# Changing a minibinder against a putative cysteine synthase

The target is a putative cysteine synthase from Sinorhizobium fredii.

Target sequence: MLHTTVTQLIGQTPVMSIDVPGRNATLVLKIEKNNPGGSMKDRMARSMVIAALQDGRLPPGGTIVESSSGNTGTGLALAALEFGLRFIAVVDHHAAPDKIRMMRALGAEIRYVEGDFREDEVAVVERQRLAAQLGAQLPGALFMNQSDNPANPEGYTGLVDELVAQLPDGIDAFVGCVGTGGSMTGISQRLKRNNPAVRTIAVEPAGSIVFGKPGHPYYQSGTGTPAGDEVGKVLDYGCIDEGVQVTDTQAFETARYIARRKGLLVGGSTGGAIYKALEFIGAGKLTGTVVTTVADGGEKYLGTIFDEEWMAKRRLLDPAIAAQLDGWLFGKARAA

Starting binder: SPEELFRQAYKYFLMGRFEEALKRLEEVVKENPDHPRALYNIALVHFWQGNTEKSIETFERAIEVDPSNVLYWAWLAFLLYRTGRPEEARKVLEEGLQRFPESERLKELLERLKKE

Backbone model:
Amino acid sequence: MLHTTVTQLIGQTPVMSIDVPGRNATLVLKIEKNNPGGSMKDRMARSMVIAALQDGRLPPGGTIVESSSGNTGTGLALAALEFGLRFIAVVDHHAAPDKIRMMRALGAEIRYVEGDFREDEVAVVERQRLAAQLGAQLPGALFMNQSDNPANPEGYTGLVDELVAQLPDGIDAFVGCVGTGGSMTGISQRLKRNNPAVRTIAVEPAGSIVFGKPGHPYYQSGTGTPAGDEVGKVLDYGCIDEGVQVTDTQAFETARYIARRKGLLVGGSTGGAIYKALEFIGAGKLTGTVVTTVADGGEKYLGTIFDEEWMAKRRLLDPAIAAQLDGWLFGKARAA
Amino acid sequence: SPEELFRQAYKYFLMGRFEEALKRLEEVVKENPDHPRALYNIALVHFWQGNTEKSIETFERAIEVDPSNVLYWAWLAFLLYRTGRPEEARKVLEEGLQRFPESERLKELLERLKKE
Repeated sequence: MLHTTVTQLIGQTPVMSIDVPGRNATLVLKIEKNNPGGSMKDRMARSMVIAALQDGRLPPGGTIVESSSGNTGTGLALAALEFGLRFIAVVDHHAAPDKIRMMRALGAEIRYVEGDFREDEVAVVERQRLAAQLGAQLPGALFMNQSDNPANPEGYTGLVDELVAQLPDGIDAFVGCVGTGGSMTGISQRLKRNNPAVRTIAVEPAGSIVFGKPGHPYYQSGTGTPAGDEVGKVLDYGCIDEGVQVTDTQAFETARYIARRKGLLVGGSTGGAIYKALEFIGAGKLTGTVVTTVADGGEKYLGTIFDEEWMAKRRLLDPAIAAQLDGWLFGKARAA
Repeated sequence: SPEELFRQAYKYFLMGRFEEALKRLEEVVKENPDHPRALYNIALVHFWQGNTEKSIETFERAIEVDPSNVLYWAWLAFLLYRTGRPEEARKVLEEGLQRFPESERLKELLERLKKE
């Protein structure tokens, strides 16, 4: 297909399988890092903008506003370019300079919140407050509000339709990360409409509060709900069969393992989802076709997850994780 | 029903399946050729597919059917400006502001044109 715009390249992402024959399972990775903005957030960003344009909340040549210095910001920058809009990204002092430069290269306007913030609970609230304020005060502006926008989860229905077409023998389980809840909700609801028996497992960082555990700091980005923040209103707990936590060490060592053993550079949250999927497979809790997403690429984490010194300083290295993964993937696979 | 067809088109829009969305909207127009909401959304799909001239024509038709919706005027002016027709965009904005003198959106677009 010859496409004429960048957002037409969103979706139709490939799948890759990892057989686990000793466990009667196949782990299928939906390669969402192949979206033009580098993450699955491209789907929800396009969805939110289209919805607002269709229903008239957002006029032609208008301004979209969002609190994001990460994958959502990149996705919204791309959508703004295609649909002739301005984009204001509201960020704080914790924003990585390279992520700011990427958004500026895509035409985003950057707005910083004022003040010094140590733990980002206060910064998150202030960023969202400023984004809402700008959406209300600037003529022709609209705060996208991804955590409370039904077009967020709705943006992932196409991902499921692709999976169903790519995996005609069926899908037995989905293991996904939960941040705002948009992808987890959108994917799980759609999968369960196709097959109510499908198992849906949500993965959050240890220290995230999505499933009621005590909050503490964690290094995984783009996932979880930190202490002091509110769980996204778009999250539908009713479509999730189980919520589980993954440590930073488990997530990051798994991302490093997959890079070395499969040549696939995945982000930290993907490492966490793969770890939990393989743990469940290894324990016999999941069999058949188990799907997870490669939500973003490891190229964004070369200075952190894939930097030995960065990992060592934070005591995140644990060679036992690789041995554990070997046991689940290759352990006595000759018998199966 | 037109509401069912709009709901189907909305789902296809969110997936970026604009051809399928267009088919549903064209079914609405087949039953009611002067349906302003269907014309509006057809024009949006044409714009998003890069069929800018067809989008302009469809917005012109939407204004003929329902001149009371300021959004159609704003879109038409915006598209005329983006295709190098600023005098026509200005005329559309000035006519729109006669009908909607309090429209901040039309005023903003006219000011952007003057800065050209």

All structures here are computed rather than measured, so read every effect on binding as a prediction.

## Trial 1: Y10W and F13L

Relative to the starting binder, Y10W with F13L is predicted to favor complex formation. Both positions lie in binder helix 1. Y10 rests against target A51 and Q54, whereas the larger W10 keeps only Q54. F13 also lies against target Q54, while the smaller L13 just grazes target I50.

These thinner contacts do not explain the gain, and neither change can be credited alone. Both enter the template, the best design so far, on which the next trial builds.

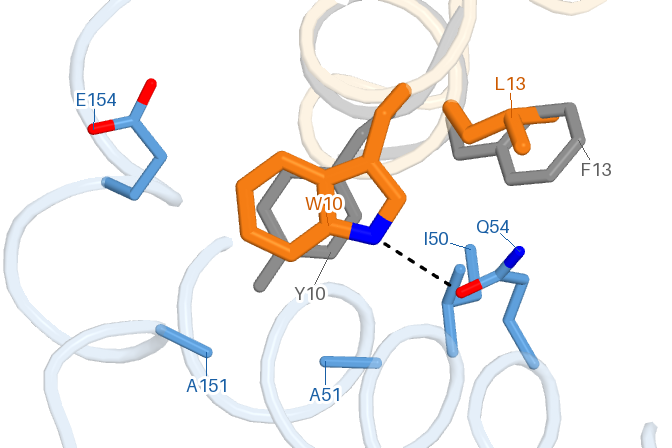
Y10W and F13L near target I50, A51 and Q54, with old side chains in gray, new ones in orange and target residues in blue. The close-ups each come from a single predicted structure, whose polar contacts are dashed; the description keeps to bonds found in a majority of the models.

## Trial 2: W10Y and L44I

The expected effect of W10Y with L44I on affinity is slightly detrimental. Either ring at binder position 10 touches target Q54. In helix 3, L44 also meets that glutamine, but I44 has no lasting contact, and binder L71 loses target G56.

Isoleucine branches closer to the backbone than leucine, so it may fit this spot less well, although the paired change leaves the cause uncertain. The template keeps W10 and L44.

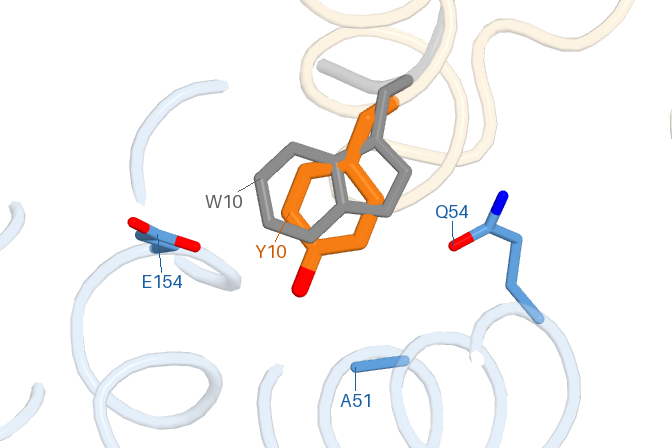
W10Y beside target A51, Q54 and E154.

## Trial 3: G16E and R105I

For G16E with R105I, the computed call on binding is neutral. Loop residue G16 only brushes target R46. E16 forms a salt bridge with it and hydrogen bonds to target T7 and the Q8 backbone, but also approaches the like charge of target E82. In helix 7, I105 still touches target P59 but cannot make the arginine's hydrogen bond to the target G56 backbone.

Binder M15 also loses its backbone hydrogen bond to target R46. Gains and losses may simply cancel, and neither change is kept.

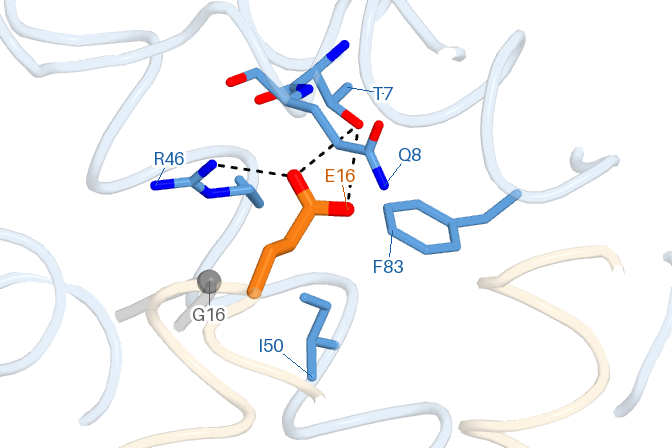
G16E among target T7, Q8, R46 and I50.

## Trial 4: W10Y and A74G

Following W10Y and A74G, the binder is predicted to bind more strongly. Y10 now reaches target A51 as well as Q54. In helix 5, removing the methyl group of A74 leaves G74 scarcely touching target P60, while binder F47 settles against target F83.

The tyrosine may fit better, or glycine may let the helices shift. W10Y also appears in the slightly weaker trial 2, so its partner change seems to matter. Y10 and G74 both enter the template.

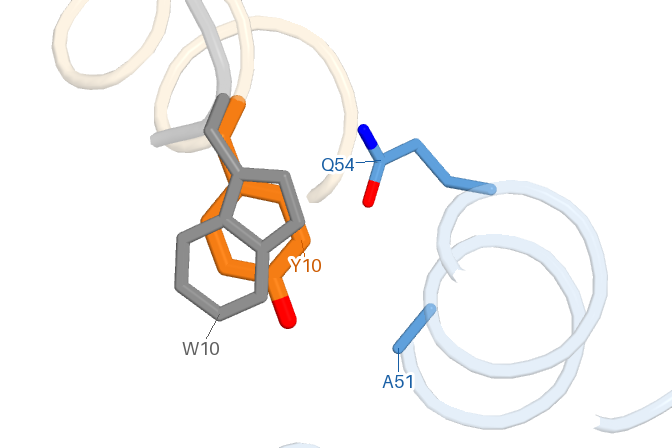
W10Y next to target A51 and Q54.

## Trial 5: G74V

Compared with the template, G74V seems to favor complex formation in the model. Valine sits against target P60, which glycine hardly reaches. Elsewhere, binder Y40 and R105 gain hydrogen bonds to the target backbone at Q54 and R57, respectively, and binder L44 meets target Q54.

This single change isolates position 74. A proline ring offers a nonpolar surface, and covering it with a hydrophobic side chain is a plausible source of the gain. Replacing a flexible glycine may also steady the helix. V74 is carried forward.

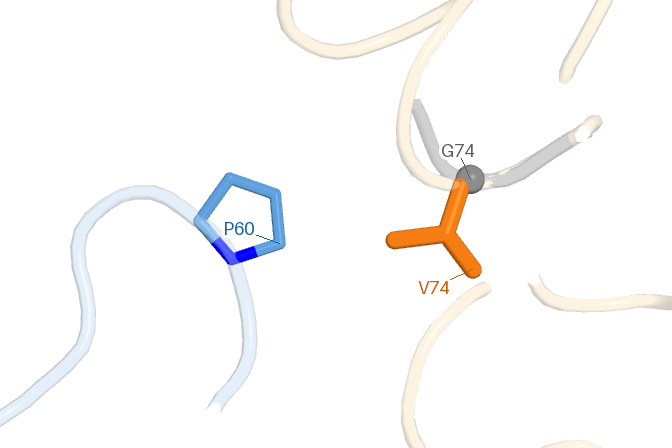
G74V at target P60, with the old binder laid onto the new pose.

## Trial 6: R7K and V74A

The predicted effect of R7K with V74A on affinity is detrimental. Position 7, in helix 1, makes no stable target contact as either arginine or lysine. A74 still touches target P60, but binder L71 leaves target G56, and binder R105 loses its bond to the target R57 backbone.

Alanine offers less nonpolar surface than valine, making it the likelier cause, though an indirect effect of K7 remains possible. The template stands.

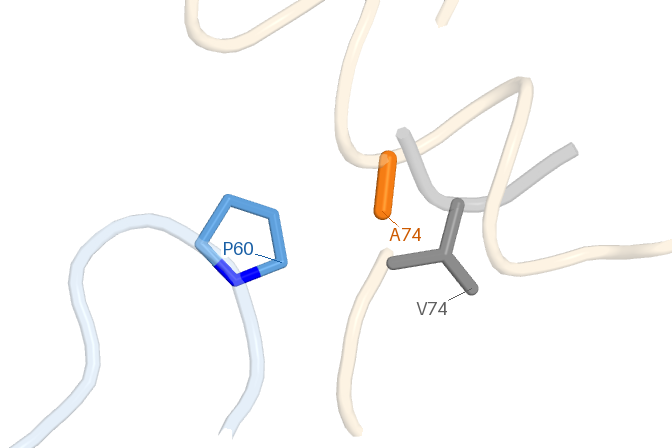
V74A beside target P60.

## Trial 7: V74A and R82L

V74A with R82L is judged unfavorable for predicted binding. Neither side chain at binder position 82, in helix 5, holds a steady contact in this comparison. A74 stays on target P60, yet the same L71 and R105 contacts disappear from the binder, along with its Y40 bond to the target Q54 backbone.

A similar loss with a different partner change strengthens the suspicion against alanine. Both changes are dropped.

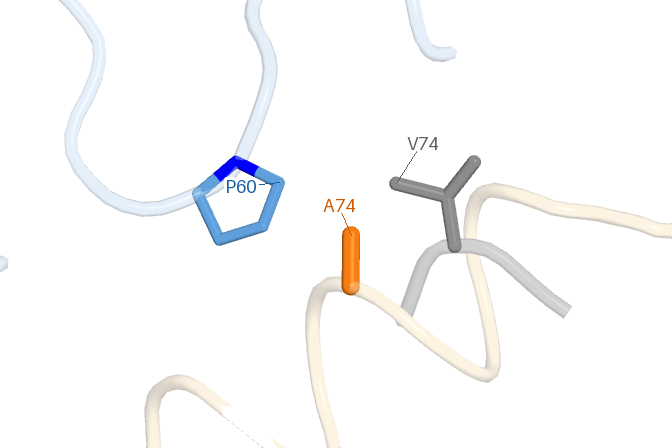
V74A and the ring of target P60.

## Trial 8: M15L and V74A

After M15L and V74A, the binder is expected to bind more weakly. In helix 1, L15 preserves the backbone hydrogen bond to target R46 and the contact with target G158, while trading target T157 for G155. A74 remains against target P60.

Binder Y40, N41 and L44 all lose interactions with target Q54, which may contribute. Since V74A is already suspect, this trial says little about leucine itself. The template retains M15 and V74.

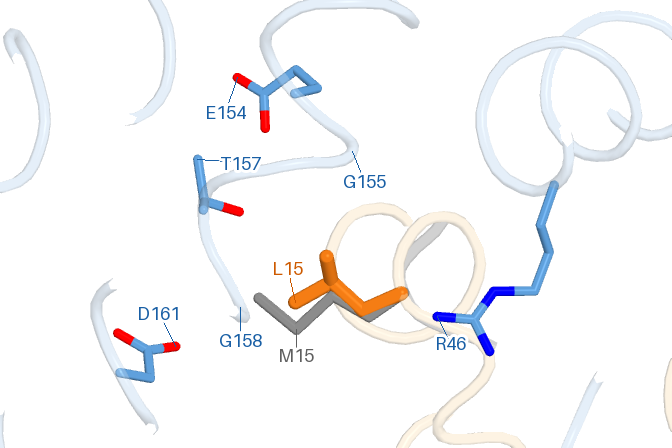
M15L near target R46, G155, T157 and G158.

## Trial 9: W48Y

Relative to the template, W48Y appears to leave modeled complex formation unaffected. W48, in helix 3, covers a hydrophobic patch of target I50, L53 and F83. Y48 keeps I50 and F83 but exchanges L53 for contact and a hydrogen bond with target Q54.

Meanwhile, binder Y40 loses its bond to the backbone of that glutamine. A new hydrogen bond need not help, since polar groups give up water to form it. W48 stays.

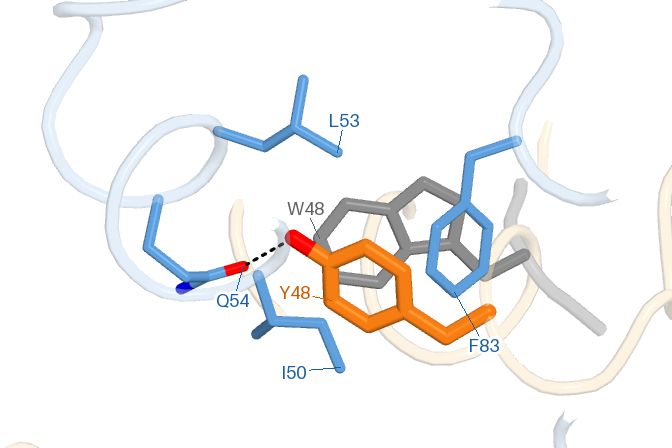
W48Y against target I50, L53, Q54 and F83.

## Trial 10: E19D and W48Y

No effect on affinity is expected from E19D with W48Y. Y48 repeats its contacts from the previous trial. At position 19 in helix 2, both acids merely skim target M1, so shortening the side chain probably alters little. Neither change is adopted.

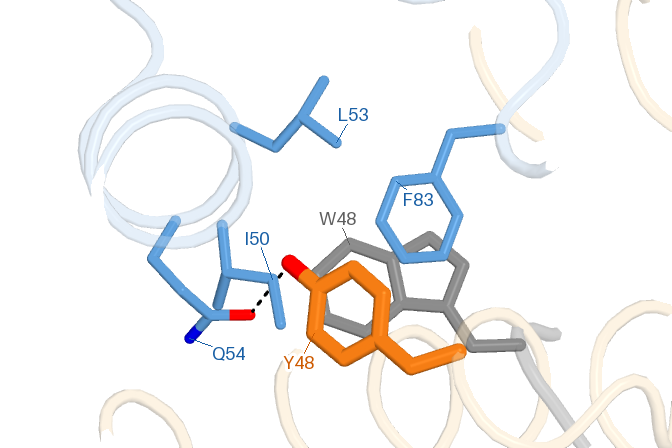
W48Y with target I50, L53, Q54 and F83 around it.

## Trial 11: W48F, V74L and F78W

Taken together, W48F, V74L and F78W receive a favorable call for predicted binding. F48 covers target I50, L53 and F83, as tryptophan does. In helix 5, L74 stays on target P60, and W78 extends the phenylalanine's reach from target P60 and G61 to G84. Binder L14 and F47 regain target S47 and F83, respectively.

Larger side chains may cover the proline loop more fully while a smaller ring at 48 lets helix 3 settle. Leucine also suits a helix better than valine. The individual contributions are unresolved, and all three changes join the template.

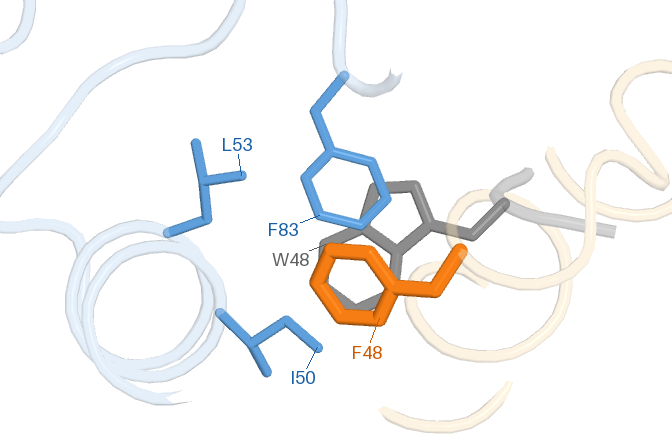
W48F facing target I50, L53 and F83.

## Trial 12: F48W, L74A and W78Y

Following F48W, L74A and W78Y, predicted binding is far weaker. W48 touches the same patch as F48, and A74 still meets target P60. Y78 keeps P60 but gives up target G61 and G84. The salt bridge from binder R17 to target D161 also disappears.

Shrinking positions 74 and 78 together plausibly leaves the proline loop poorly covered, though position 48 may share the blame. The template is unchanged.

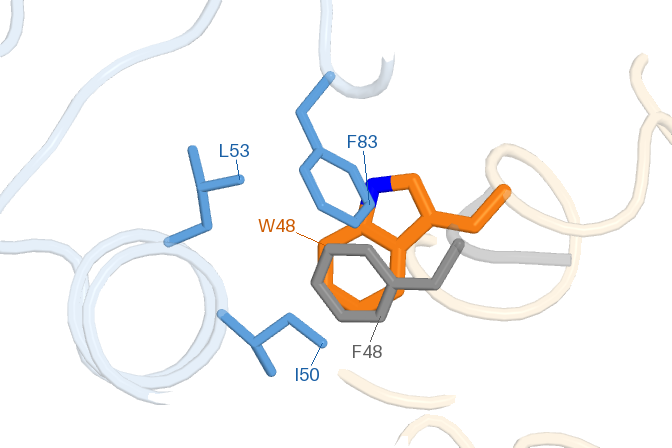
F48W beside target I50, L53 and F83.

## Trial 13: M15Q

Against the template, M15Q is predicted to leave complex formation much as it is. Q15 keeps the backbone hydrogen bond to target R46 and the contact with target G158, and replaces methionine's packing against target T157 with a hydrogen bond.

The side chains are similar in length, and a backbone bond needs neither in particular, which may explain the tolerance. M15 remains.

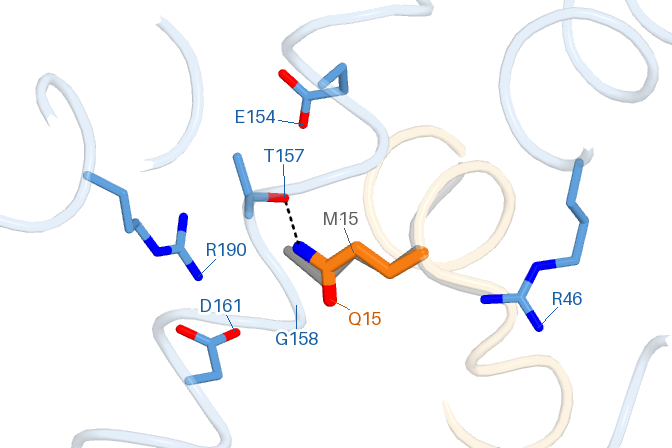
M15Q near target R46, T157 and G158.

## Trial 14: Q49S and E108L

The computed effect of Q49S with E108L on affinity is negligible. In helix 3, the backbone hydrogen bond at position 49 moves from target T4 to Q8. In helix 7, E108 only grazes target P139 and G140, and L108 just brushes P139, so the added hydrophobic surface probably finds little to cover. Neither change is kept.

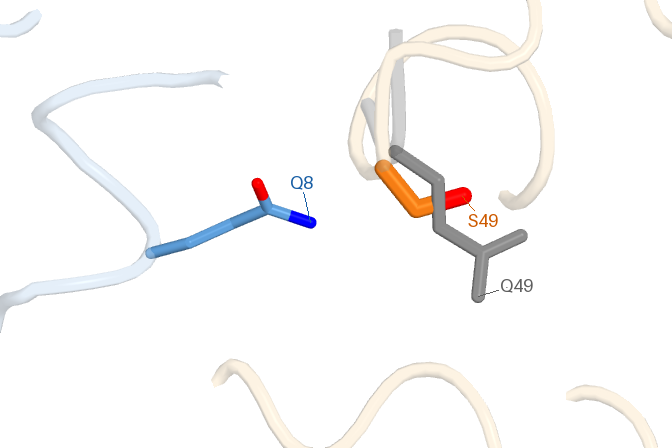
Q49S beside target Q8.

## The resulting design

The best design overall comes from trial 11: SPEELFRQAYKYLLMGRFEEALKRLEEVVKENPDHPRALYNIALVHFFQGNTEKSIETFERAIEVDPSNVLYWLWLAWLLYRTGRPEEARKVLEEGLQRFPESERLKELLERLKKE

It differs from the start by F13L, W48F, A74L and F78W. Its predicted binding is far better, and its interface is modeled with confidence.

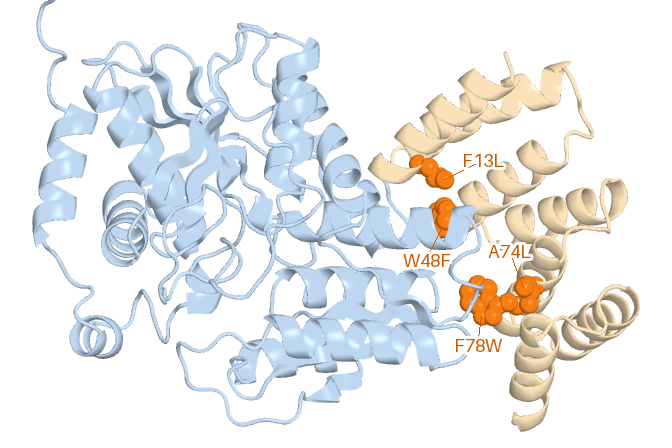
The whole final complex, with the target pale blue, the binder pale orange and side chains that differ from the start as orange spheres.

## What this target wants from a binder

The predictions favor hydrophobic cover over target P60 and its surroundings, supplied by binder L74, W75 and W78. The clearest evidence is valine's advantage over glycine at 74, while leucine there and tryptophan at 78 are supported as part of a combination. The target patch of I50, L53 and F83 takes an aromatic ring at binder position 48, with phenylalanine in the best design and L13, L14, F18 and F47 alongside.

Around this core, the favored model surrounds target Q54 with packing from binder Y10, L13 and L44 and hydrogen bonds from Y40 and N41. Binder R105 and R112 bond to the backbone of the proline loop, and binder K11 and R17 pair with target E154 and D161. None of these positions is tested alone.

The predictions argue against trimming position 74 from valine or leucine to alanine, especially together with Y78 and W48, and more tentatively against isoleucine at 44. Extra polar contacts from binder positions 15, 16 and 48 bring no predicted gain in the variants tried.